The target is a TTF-type domain-containing protein from Mesangiospermae, possibly a single domain of it.

Target sequence: MVDILLQKGPKRDKSIRHGPRDKISRRFSATAYSRVLPNGETCDREWLVYSKDLDKIFCFCCKLLRKGLVRGSLANEGFSDWIHLSGRLQQHETSREHVTNMSTWYDLRTRLKNNQTIDKVAQ

Starting binder sequence: SNELKDVYGMDKDEAIELVRELMKKIEDSDYSDEDKDILAQIAKNILEELEAFDNEEAEILLKELLKIIRRLRQ

Predicted starting complex, target first:
Amino acid sequence: MVDILLQKGPKRDKSIRHGPRDKISRRFSATAYSRVLPNGETCDREWLVYSKDLDKIFCFCCKLLRKGLVRGSLANEGFSDWIHLSGRLQQHETSREHVTNMSTWYDLRTRLKNNQTIDKVAQ
Amino acid sequence: SNELKDVYGMDKDEAIELVRELMKKIEDSDYSDEDKDILAQIAKNILEELEAFDNEEAEILLKELLKIIRRLRQ
């Protein structure tokens, strides 16, 4: 069981292009996964996840690393105010908590990757 | 819907057991105390989501934890 889950790993469901429309005909779109930089290039919002069952987006970094009470729907109950999505994403990406959590997560991944040989020797 | 059951063949109680098993593997690992503390906090947050009966959020967080620690098997 554990071995199978570790091999498969989590991934986004890329087949979900849109969520259902709300009362003002707005919806989640998979284009939200891409951030357009000022120079016109795009980068992936690796922290962003969409839940089809909840019809909400979350920041997985802030949910994984939260300690106690935290502010913002992206770290808690999820965000679904689609008409204000672009502004909310920009506000979240520049927040101190998000920047700190992203750094913690990337540094952790790097340290765990670098310690891979130690784990195999301990077997 | 219960995506953990559909994709991994697992219900809520099995997911809780998996997270507790992962917590034990983290504690027994050669990771630094700082990294063990971070990983333990992540596991605690996933357990809180599972106990809140919000299985899809817990599944999303569990998937990300598994990406972080999948190297324990390789």
């Amino acid at each position: 069981m554990v071995d199978i889950l570790l091999q498969k790993g989590p991934k986004r469901d890329k087949s979900i292009r849109h969520g259902p429309r709300d009362k003002i005909s707005r919806r989640f779109s998979a284009t939200a996964y891409s951030r357009v930089l000022p120079n016109g290039e795009t980068c992936d919002r690796e922290w962003l996840v969409y839940s089809k069952d909840l019809d909400k987006i979350f920041c997985f970094c802030c949910k994984l690393l939260r300690k106690g009470l935290v502010r913002g729907s992206l770290a808690n109950e999820g965000f679904s105010d689609w008409i204000h999505l672009s502004g909310r994403l920009q506000q979240h990406e520049t927040s101190r908590e998000h920047v700190t959590n992203m750094s913690t997560w990337y540094d952790l991944r790097t340290r765990l990757k670098n310690n891979q040989t130690i784990d195999k020797v301990a077997q | 819907s219960n995506e953990l059951k559909d994709v991994y063949g697992m219900d809520k109680d099995e997911a809780i057991e998996l997270v507790r098993e992962l917590m034990k593997k983290i504690e027994d690992s050669d990771y630094s105390d700082e990294d063990k503390d971070i990983l333990a906090q992540i596991a605690k947050n996933i357990l809180e989501e599972l106990e809140a009966f919000d299985n899809e959020e817990a599944e999303i967080l569990l998937k990300e934890l598994l990406k972080i620690i999948r190297r324990l098997r390789q």

All structures and binding effects here are model predictions, and experiments might show something different.

## Candidate 1: glutamate and serine

Q41E and L72S together are predicted to be neutral. Gln41, on the binder's second helix, hydrogen-bonds to the backbone of target Arg66 and lies against target Lys67; glutamate keeps only the lysine contact. On the third helix, Leu72 grazes target Asp119, whereas serine makes a backbone hydrogen bond with target Gln116. The loss and gain may cancel, or both may be minor. The starting design remains the running best.

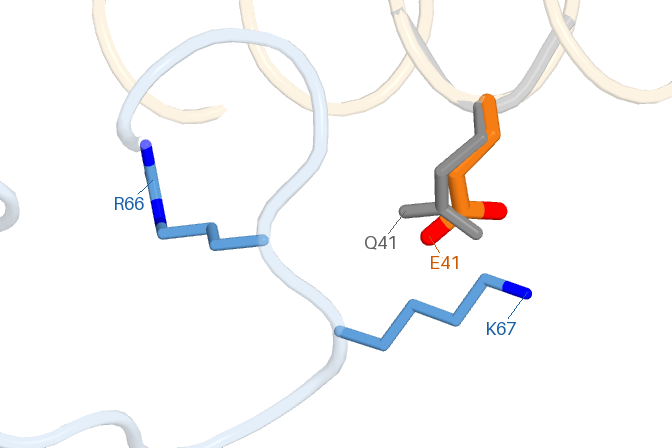
The Q41E swap near target Arg66 and Lys67, with the old side chain in gray, the new one in orange and target residues in blue. Here and below, any dashes link polar atoms that lie close in one sampled model; the description keeps to bonds found in a majority of the models.

## Candidate 2: positions 31, 35 and 67

The swaps Y31F, D35K and K67P are expected to reduce affinity sharply, and the binder can no longer be placed reliably. Originally, binder Tyr31 touches target Leu112, Asp35 forms a salt bridge with target Arg111, and binder Lys67 rests on target Pro10. Lysine at 35 would turn attraction into repulsion, and proline could disrupt the third helix. Either might explain the loss.

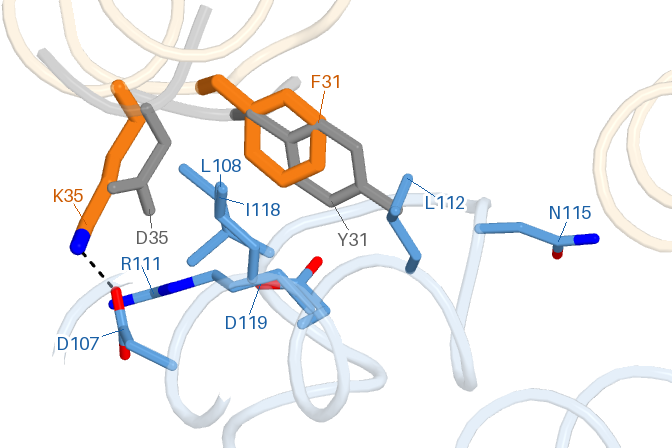
D35K and Y31F beside target Leu108, Arg111 and Leu112.

## Candidate 3: methionine and leucine

With L39M and E64L, the candidate is about level with the running best by the score. Binder Leu39 sits against target Leu108 and Leu112, but methionine only brushes Leu108. At binder position 64, leucine exchanges glutamate's contact with target Phe60 for target Leu64 and Trp105. The pose shifts, and binder Glu48 gains a salt bridge to target Arg66. Better packing in one place may offset poorer packing in another.

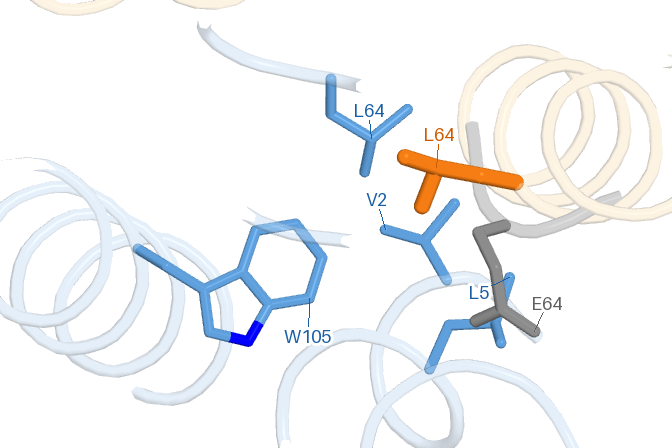
E64L near target Leu64 and Trp105, with the old binder laid onto the new pose.

## Candidate 4: along the third helix

E64M with R71E is predicted to be harmless but brings no gain. Methionine keeps the contact with target Phe60 and adds target Val49 and Leu64. Binder Arg71 hardly reaches target Gln116, while glutamate there forms a salt bridge with target Arg109. Both changes look chemically suitable, and the contacts do not explain the lack of benefit.

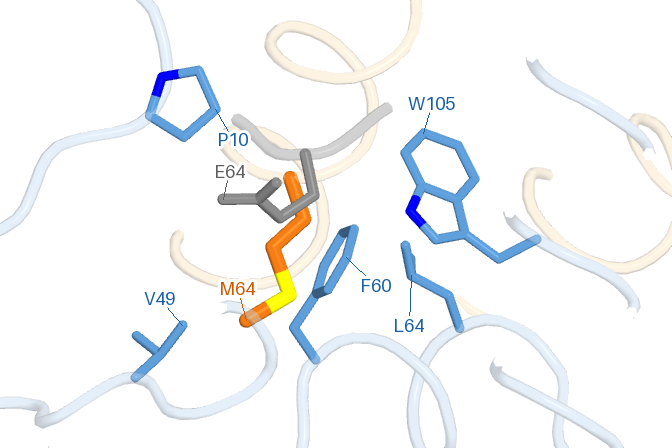
E64M among target Val49, Phe60, Leu64 and Trp105.

## Candidate 5: aromatic side chains

A candidate carrying L18F, Q41F and D54W is inferior by the score, and its position on the target is uncertain. In the running best, Leu18 on the first helix meets target Val2 and Leu5, Gln41 bonds to the backbone of target Arg66, and the loop residue Asp54 skims target Leu54. Losing that bond was tolerated in candidate 1, so the added bulk is a likelier cause, though no single ring can be blamed.

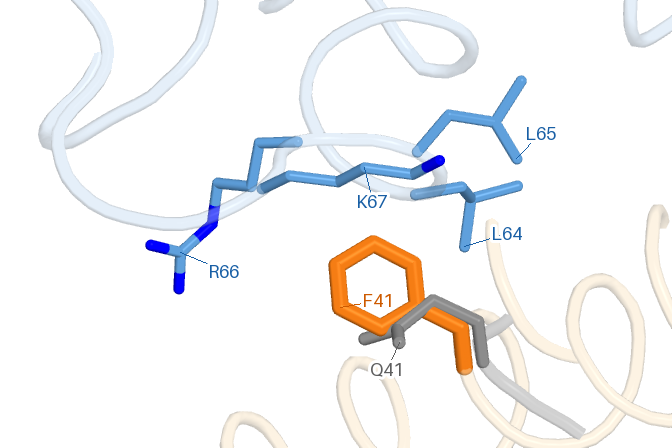
Q41F beside target Leu64, Leu65, Arg66 and Lys67.

## Candidate 6: conservative swaps

E21D, Y31F and L61V are expected to leave affinity about unchanged. Shortening binder Glu21 removes only a marginal touch on target Val2. Phe31 meets target Leu112 as tyrosine did, and Val61 retains leucine's contacts with target Lys63 and Leu64. Binder Lys67 also reaches target Leu6. The tyrosine hydroxyl appears dispensable, which points to the other swaps as the trouble in candidate 2.

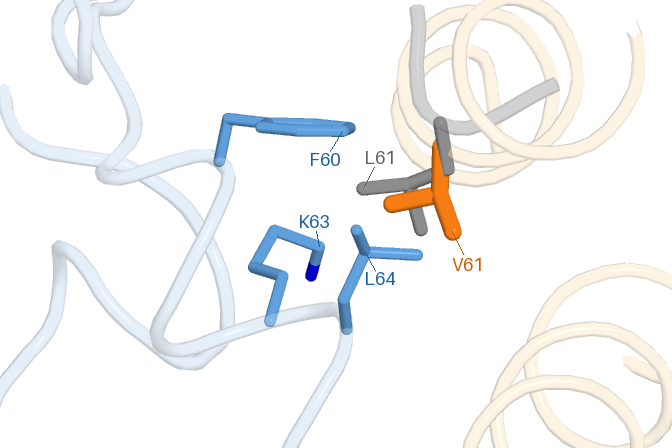
L61V against target Phe60, Lys63 and Leu64.

## Candidate 7: the first helix

The predicted effect of L18A and L22F is neutral. Alanine gives up the contacts with target Val2 and Leu5, while position 22 goes from grazing Val2 to touching target Val121. As the pose shifts, binder Glu64 loses target Phe60 and binder Ile68 loses target Trp105. The first helix's hold on the target's N-terminus seems to matter little.

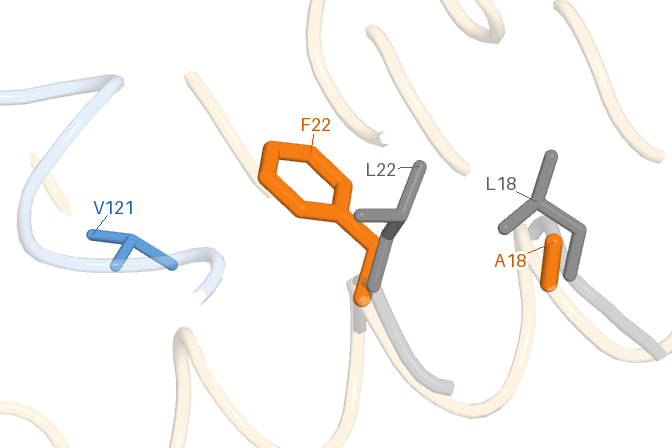
L22F and L18A with target Val121, the old binder laid onto the new pose.

## Candidate 8: acidic positions

Together, D35Y, E49R and E56A are predicted to be deleterious, and no dependable binding arrangement emerges. Binder Asp35 had paired with target Arg111, Glu49 with target Lys63 and Arg66, and Glu56 had hydrogen-bonded to target Ser51. None of the new side chains can replace these carboxylates, and Arg49 would face two positive charges. Their separate costs are unknown.

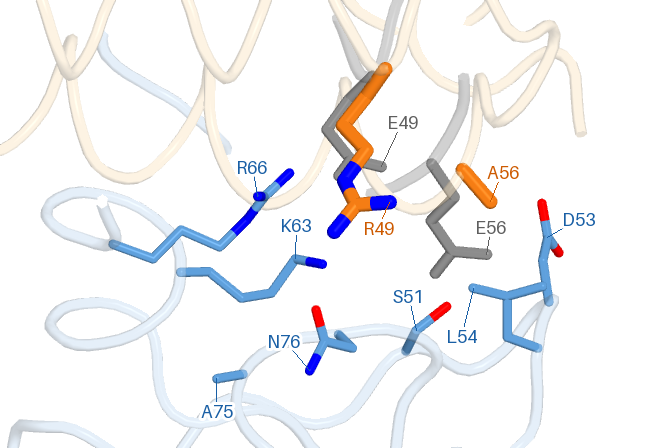
E56A and E49R near target Ser51, Asp53, Lys63 and Arg66.

## Candidate 9: positions 18 and 67

L18M plus K67I is neither superior nor inferior by the score. Met18 finds no lasting partner in place of target Val2 and Leu5, and binder position 67 moves from target Pro10 to Leu5. In the shifted pose, binder Ile68 leaves target Trp105. Again, the contacts of Leu18 look expendable.

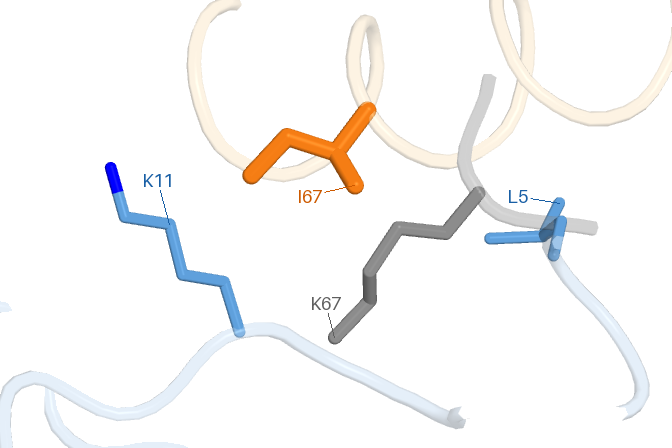
K67I near target Leu5 and Lys11, with the old binder laid onto the new pose.

## Candidate 10: the middle of the second helix

Q41Y, I42M and N45E are predicted to be very harmful, leaving the docking unresolved. In the running best, Ile42 nestles against target Leu64 and Leu65, Gln41 bonds to the backbone of target Arg66, and Asn45 to the backbones of target Leu64 and Arg66. Unlike asparagine, glutamate cannot donate a hydrogen bond to a backbone carbonyl. That loss, along with reshaped neighbours, plausibly spoils a close fit.

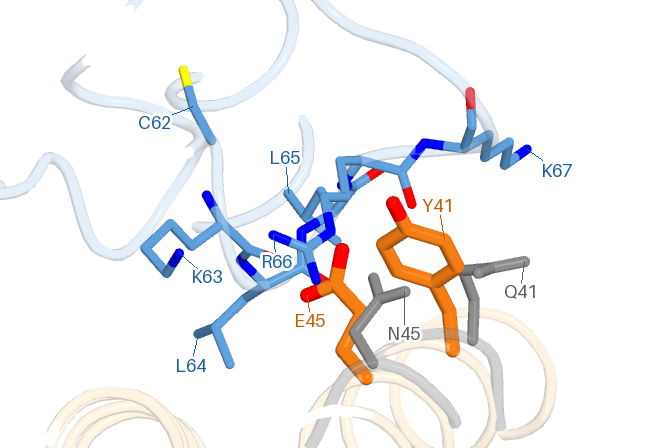
N45E and Q41Y near target Leu64 to Lys67, with the variant laid onto the earlier design's pose.

## Candidate 11: valine and leucine

I46V and E57L are expected to enhance affinity. Valine loosens the contact that binder Ile46 made with target Leu64. Binder Glu57 had touched target Leu54 and Phe58 and formed a salt bridge with target Lys63; leucine keeps only Phe58. The pose shifts, bringing binder Tyr8 onto target Gly9 and Pro10 and binder Met10 onto target Met1. A nonpolar neighbour may suit the Phe58 ring better, although the swaps are not tested apart. Both are carried forward in the new running best.

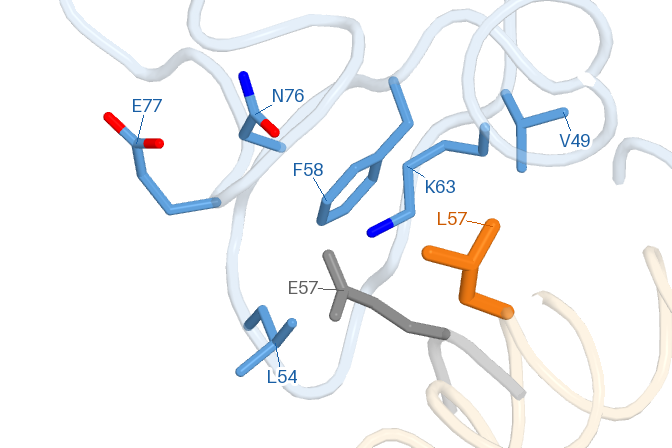
E57L among target Leu54, Phe58 and Lys63.

## Candidate 12: tryptophan and isoleucine

E49W with K67I is far inferior by the score. Tryptophan lies against target Phe58 and Lys63 but forfeits the salt bridges to target Lys63 and Arg66. Binder Ile67 reaches target Leu6 and Arg109, where lysine only brushed Leu6. Binder Glu64 and Arg71 gain contacts, yet Asp35 and Leu39 both lose target Leu108, and Leu39 loses Leu112 too. Since K67I was tolerated in candidate 9, the missing charge at 49 is the stronger suspect.

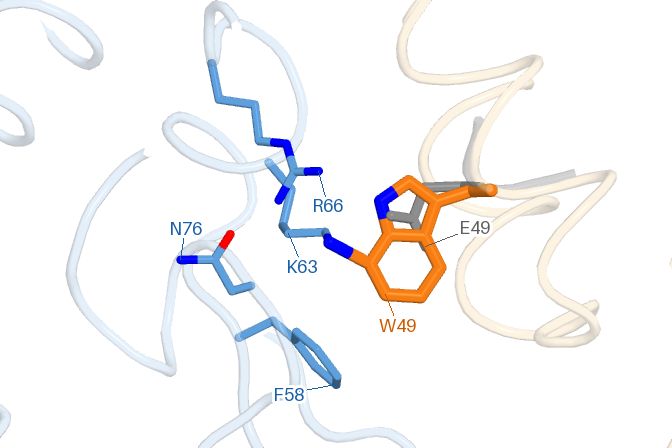
E49W beside target Phe58, Lys63 and Arg66.

## Candidate 13: positions 59 and 61

The pair E59D and L61E is expected to reduce affinity. Binder Asp59 touches target Pro10 just as glutamate did. Binder Leu61, however, had covered target Phe60, Lys63 and Leu64, and glutamate retains only Leu64. Among other small changes, binder Leu39 loses target Leu112. Valine was accepted at 61, so the probable cost is placing a charge on a largely nonpolar patch.

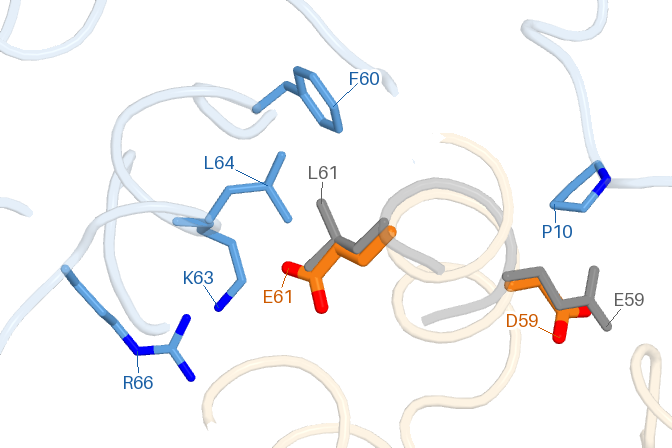
L61E and E59D near target Pro10, Phe60, Lys63 and Leu64.

## Candidate 14: methionine and alanine

D54M and I68A are predicted to be beneficial. Binder Asp54 hydrogen-bonds to target Ser51 but sits close to the like-charged target Asp53; methionine drops both interactions and stays against target Leu54. Position 68 trades target Leu108 and Leu112 for Trp105. Binder Glu64 gains target Pro10, Glu3 moves away from target Asp53, and Tyr8 loses target Leu5 and Lys8. Less repulsion and a closer seat for the third helix could each contribute. Both swaps join the running best.

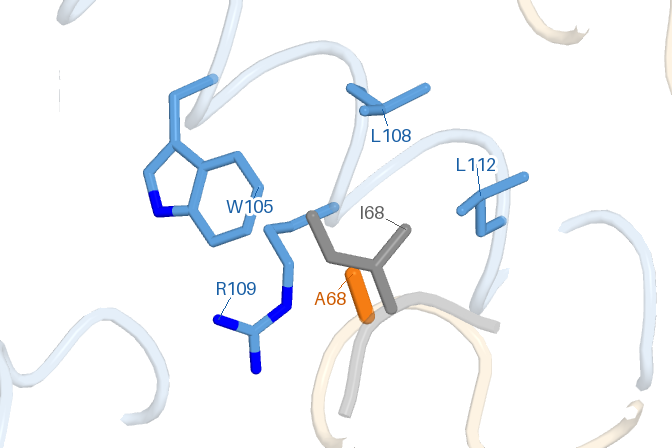
I68A facing target Trp105, Leu108, Arg109 and Leu112.

## Candidate 15: lysine and aspartate

Introducing I42K and E56D is predicted to be highly deleterious, and the model finds no convincing placement. Binder Ile42 had fitted among target Leu64, Leu65 and Trp105, an unwelcoming site for a charge. Binder Glu56 had hydrogen-bonded to target Ser51 and the backbone of Lys52 and Asp53, which the shorter aspartate may fail to reach. Either swap could be responsible.

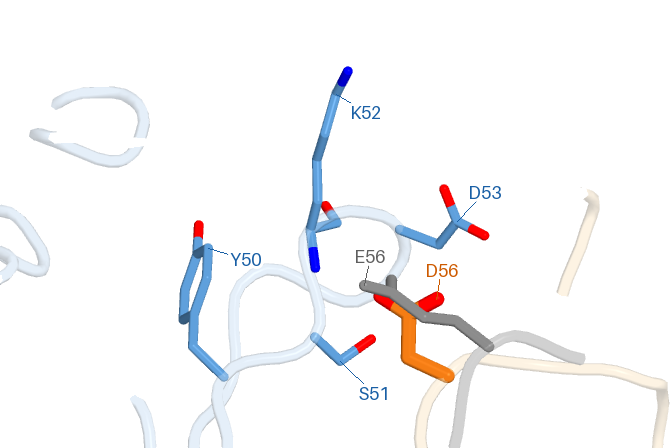
E56D beside target Ser51, Lys52 and Asp53, with the variant laid onto the earlier design's pose.

## Candidate 16: positions 31, 49 and 64

Y31M, E49K and E64M are expected to reduce affinity greatly, with no trustworthy complex to inspect. The swaps remove a ring from target Leu112, reverse the charge facing target Lys63 and Arg66, and replace the glutamate lying on target Pro10, Phe60 and Trp105. E64M was tolerated in candidate 4, while every candidate lacking an acid at 49 has lost ground. E49K is therefore the likeliest cause, though Y31M may contribute.

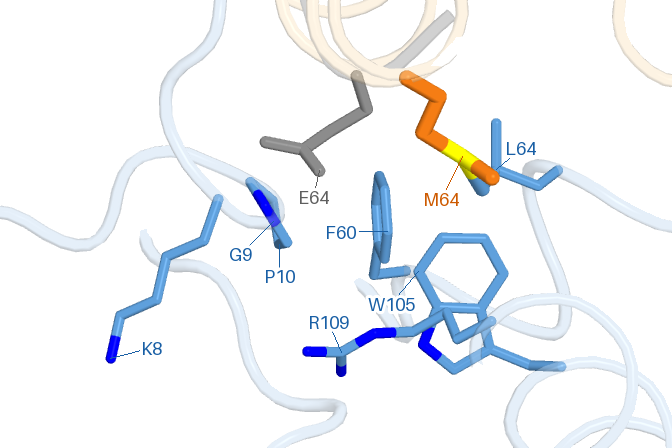
E64M near target Pro10, Phe60 and Trp105.

## Candidate 17: aspartate, isoleucine and arginine

The combination of E49D, E64I and K67R is superior by the score. Binder Asp49 preserves the salt bridges to target Lys63 and Arg66. Ile64 keeps target Pro10, Phe60 and Trp105 and adds Gly9. Arg67 hydrogen-bonds to the backbone of target Gly9, which lysine only grazed. Binder Asn45 also engages target Arg66 more fully, and Leu57 reaches target Lys63. Leucine and methionine at 64 brought no gain in earlier combinations, so nonpolar character alone may not explain this one. All three swaps enter the running best.

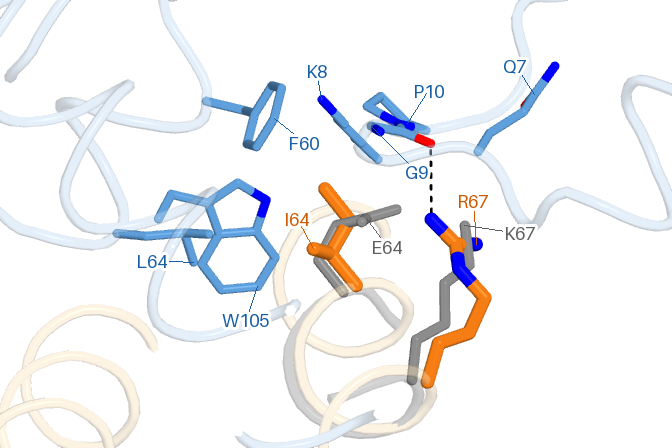
E64I and K67R near target Gly9, Pro10, Phe60 and Trp105.

## Candidate 18: surface charges

D30G, E34R and K44E are predicted to be harmful, and the running best stands. Binder positions 30 and 44 have no persistent target contact before or after. Glu34 lightly touches target Arg111, so arginine there brings like charges together. This repulsion may outweigh a new contact between binder Arg67 and target Leu6, although effects on the binder's own fold are also possible.

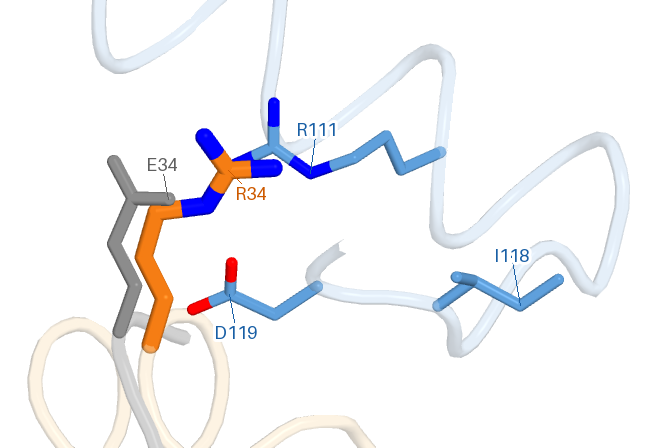
E34R near target Arg111, Ile118 and Asp119.

## What the predictions favor

The best design overall is candidate 17, which carries I46V, E49D, D54M, E57L, E64I, K67R and I68A. It is far superior to the start by the score, and its interface is predicted with confidence.

Final binder sequence: SNELKDVYGMDKDEAIELVRELMKKIEDSDYSDEDKDILAQIAKNVLEDLEAFMNELAEILLKILLRAIRRLRQ

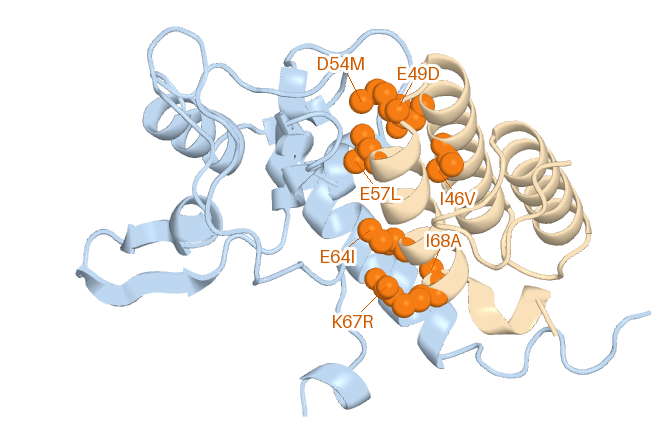
The final complex, with the target in pale blue, the binder in pale orange and side chains that differ from the start as orange spheres.

The predictions favor a binder that lays its second and third helices over the target's nonpolar surface. Binder Leu39 and a ring at 31 cover target Leu108 and Leu112, while Ile42 meets target Leu64, Leu65 and Trp105. Aliphatic side chains at binder positions 57, 60, 61 and 64 span target Pro10, Val49, Phe58 and Phe60. The best design also has an uncharged methionine at 54 and a small alanine at 68.

Around this core, the favored polar groups match their partners closely. Binder Asp35 faces target Arg111, and Glu48 and an acid at 49 serve the basic patch of target Lys63 and Arg66. Binder Asn45, Glu56 and Arg67 form hydrogen bonds to the target's backbone. The first helix appears to contribute little directly.

Because the swaps came in groups, the cautions are inferences. The predictions disfavor positive charge at binder positions 34, 35 and 49, loss of the acid at 35 or 49, and charge at 42 or 61. They also argue against aromatic bulk at 41, proline in the third helix, and replacing Asn45 or shortening Glu56.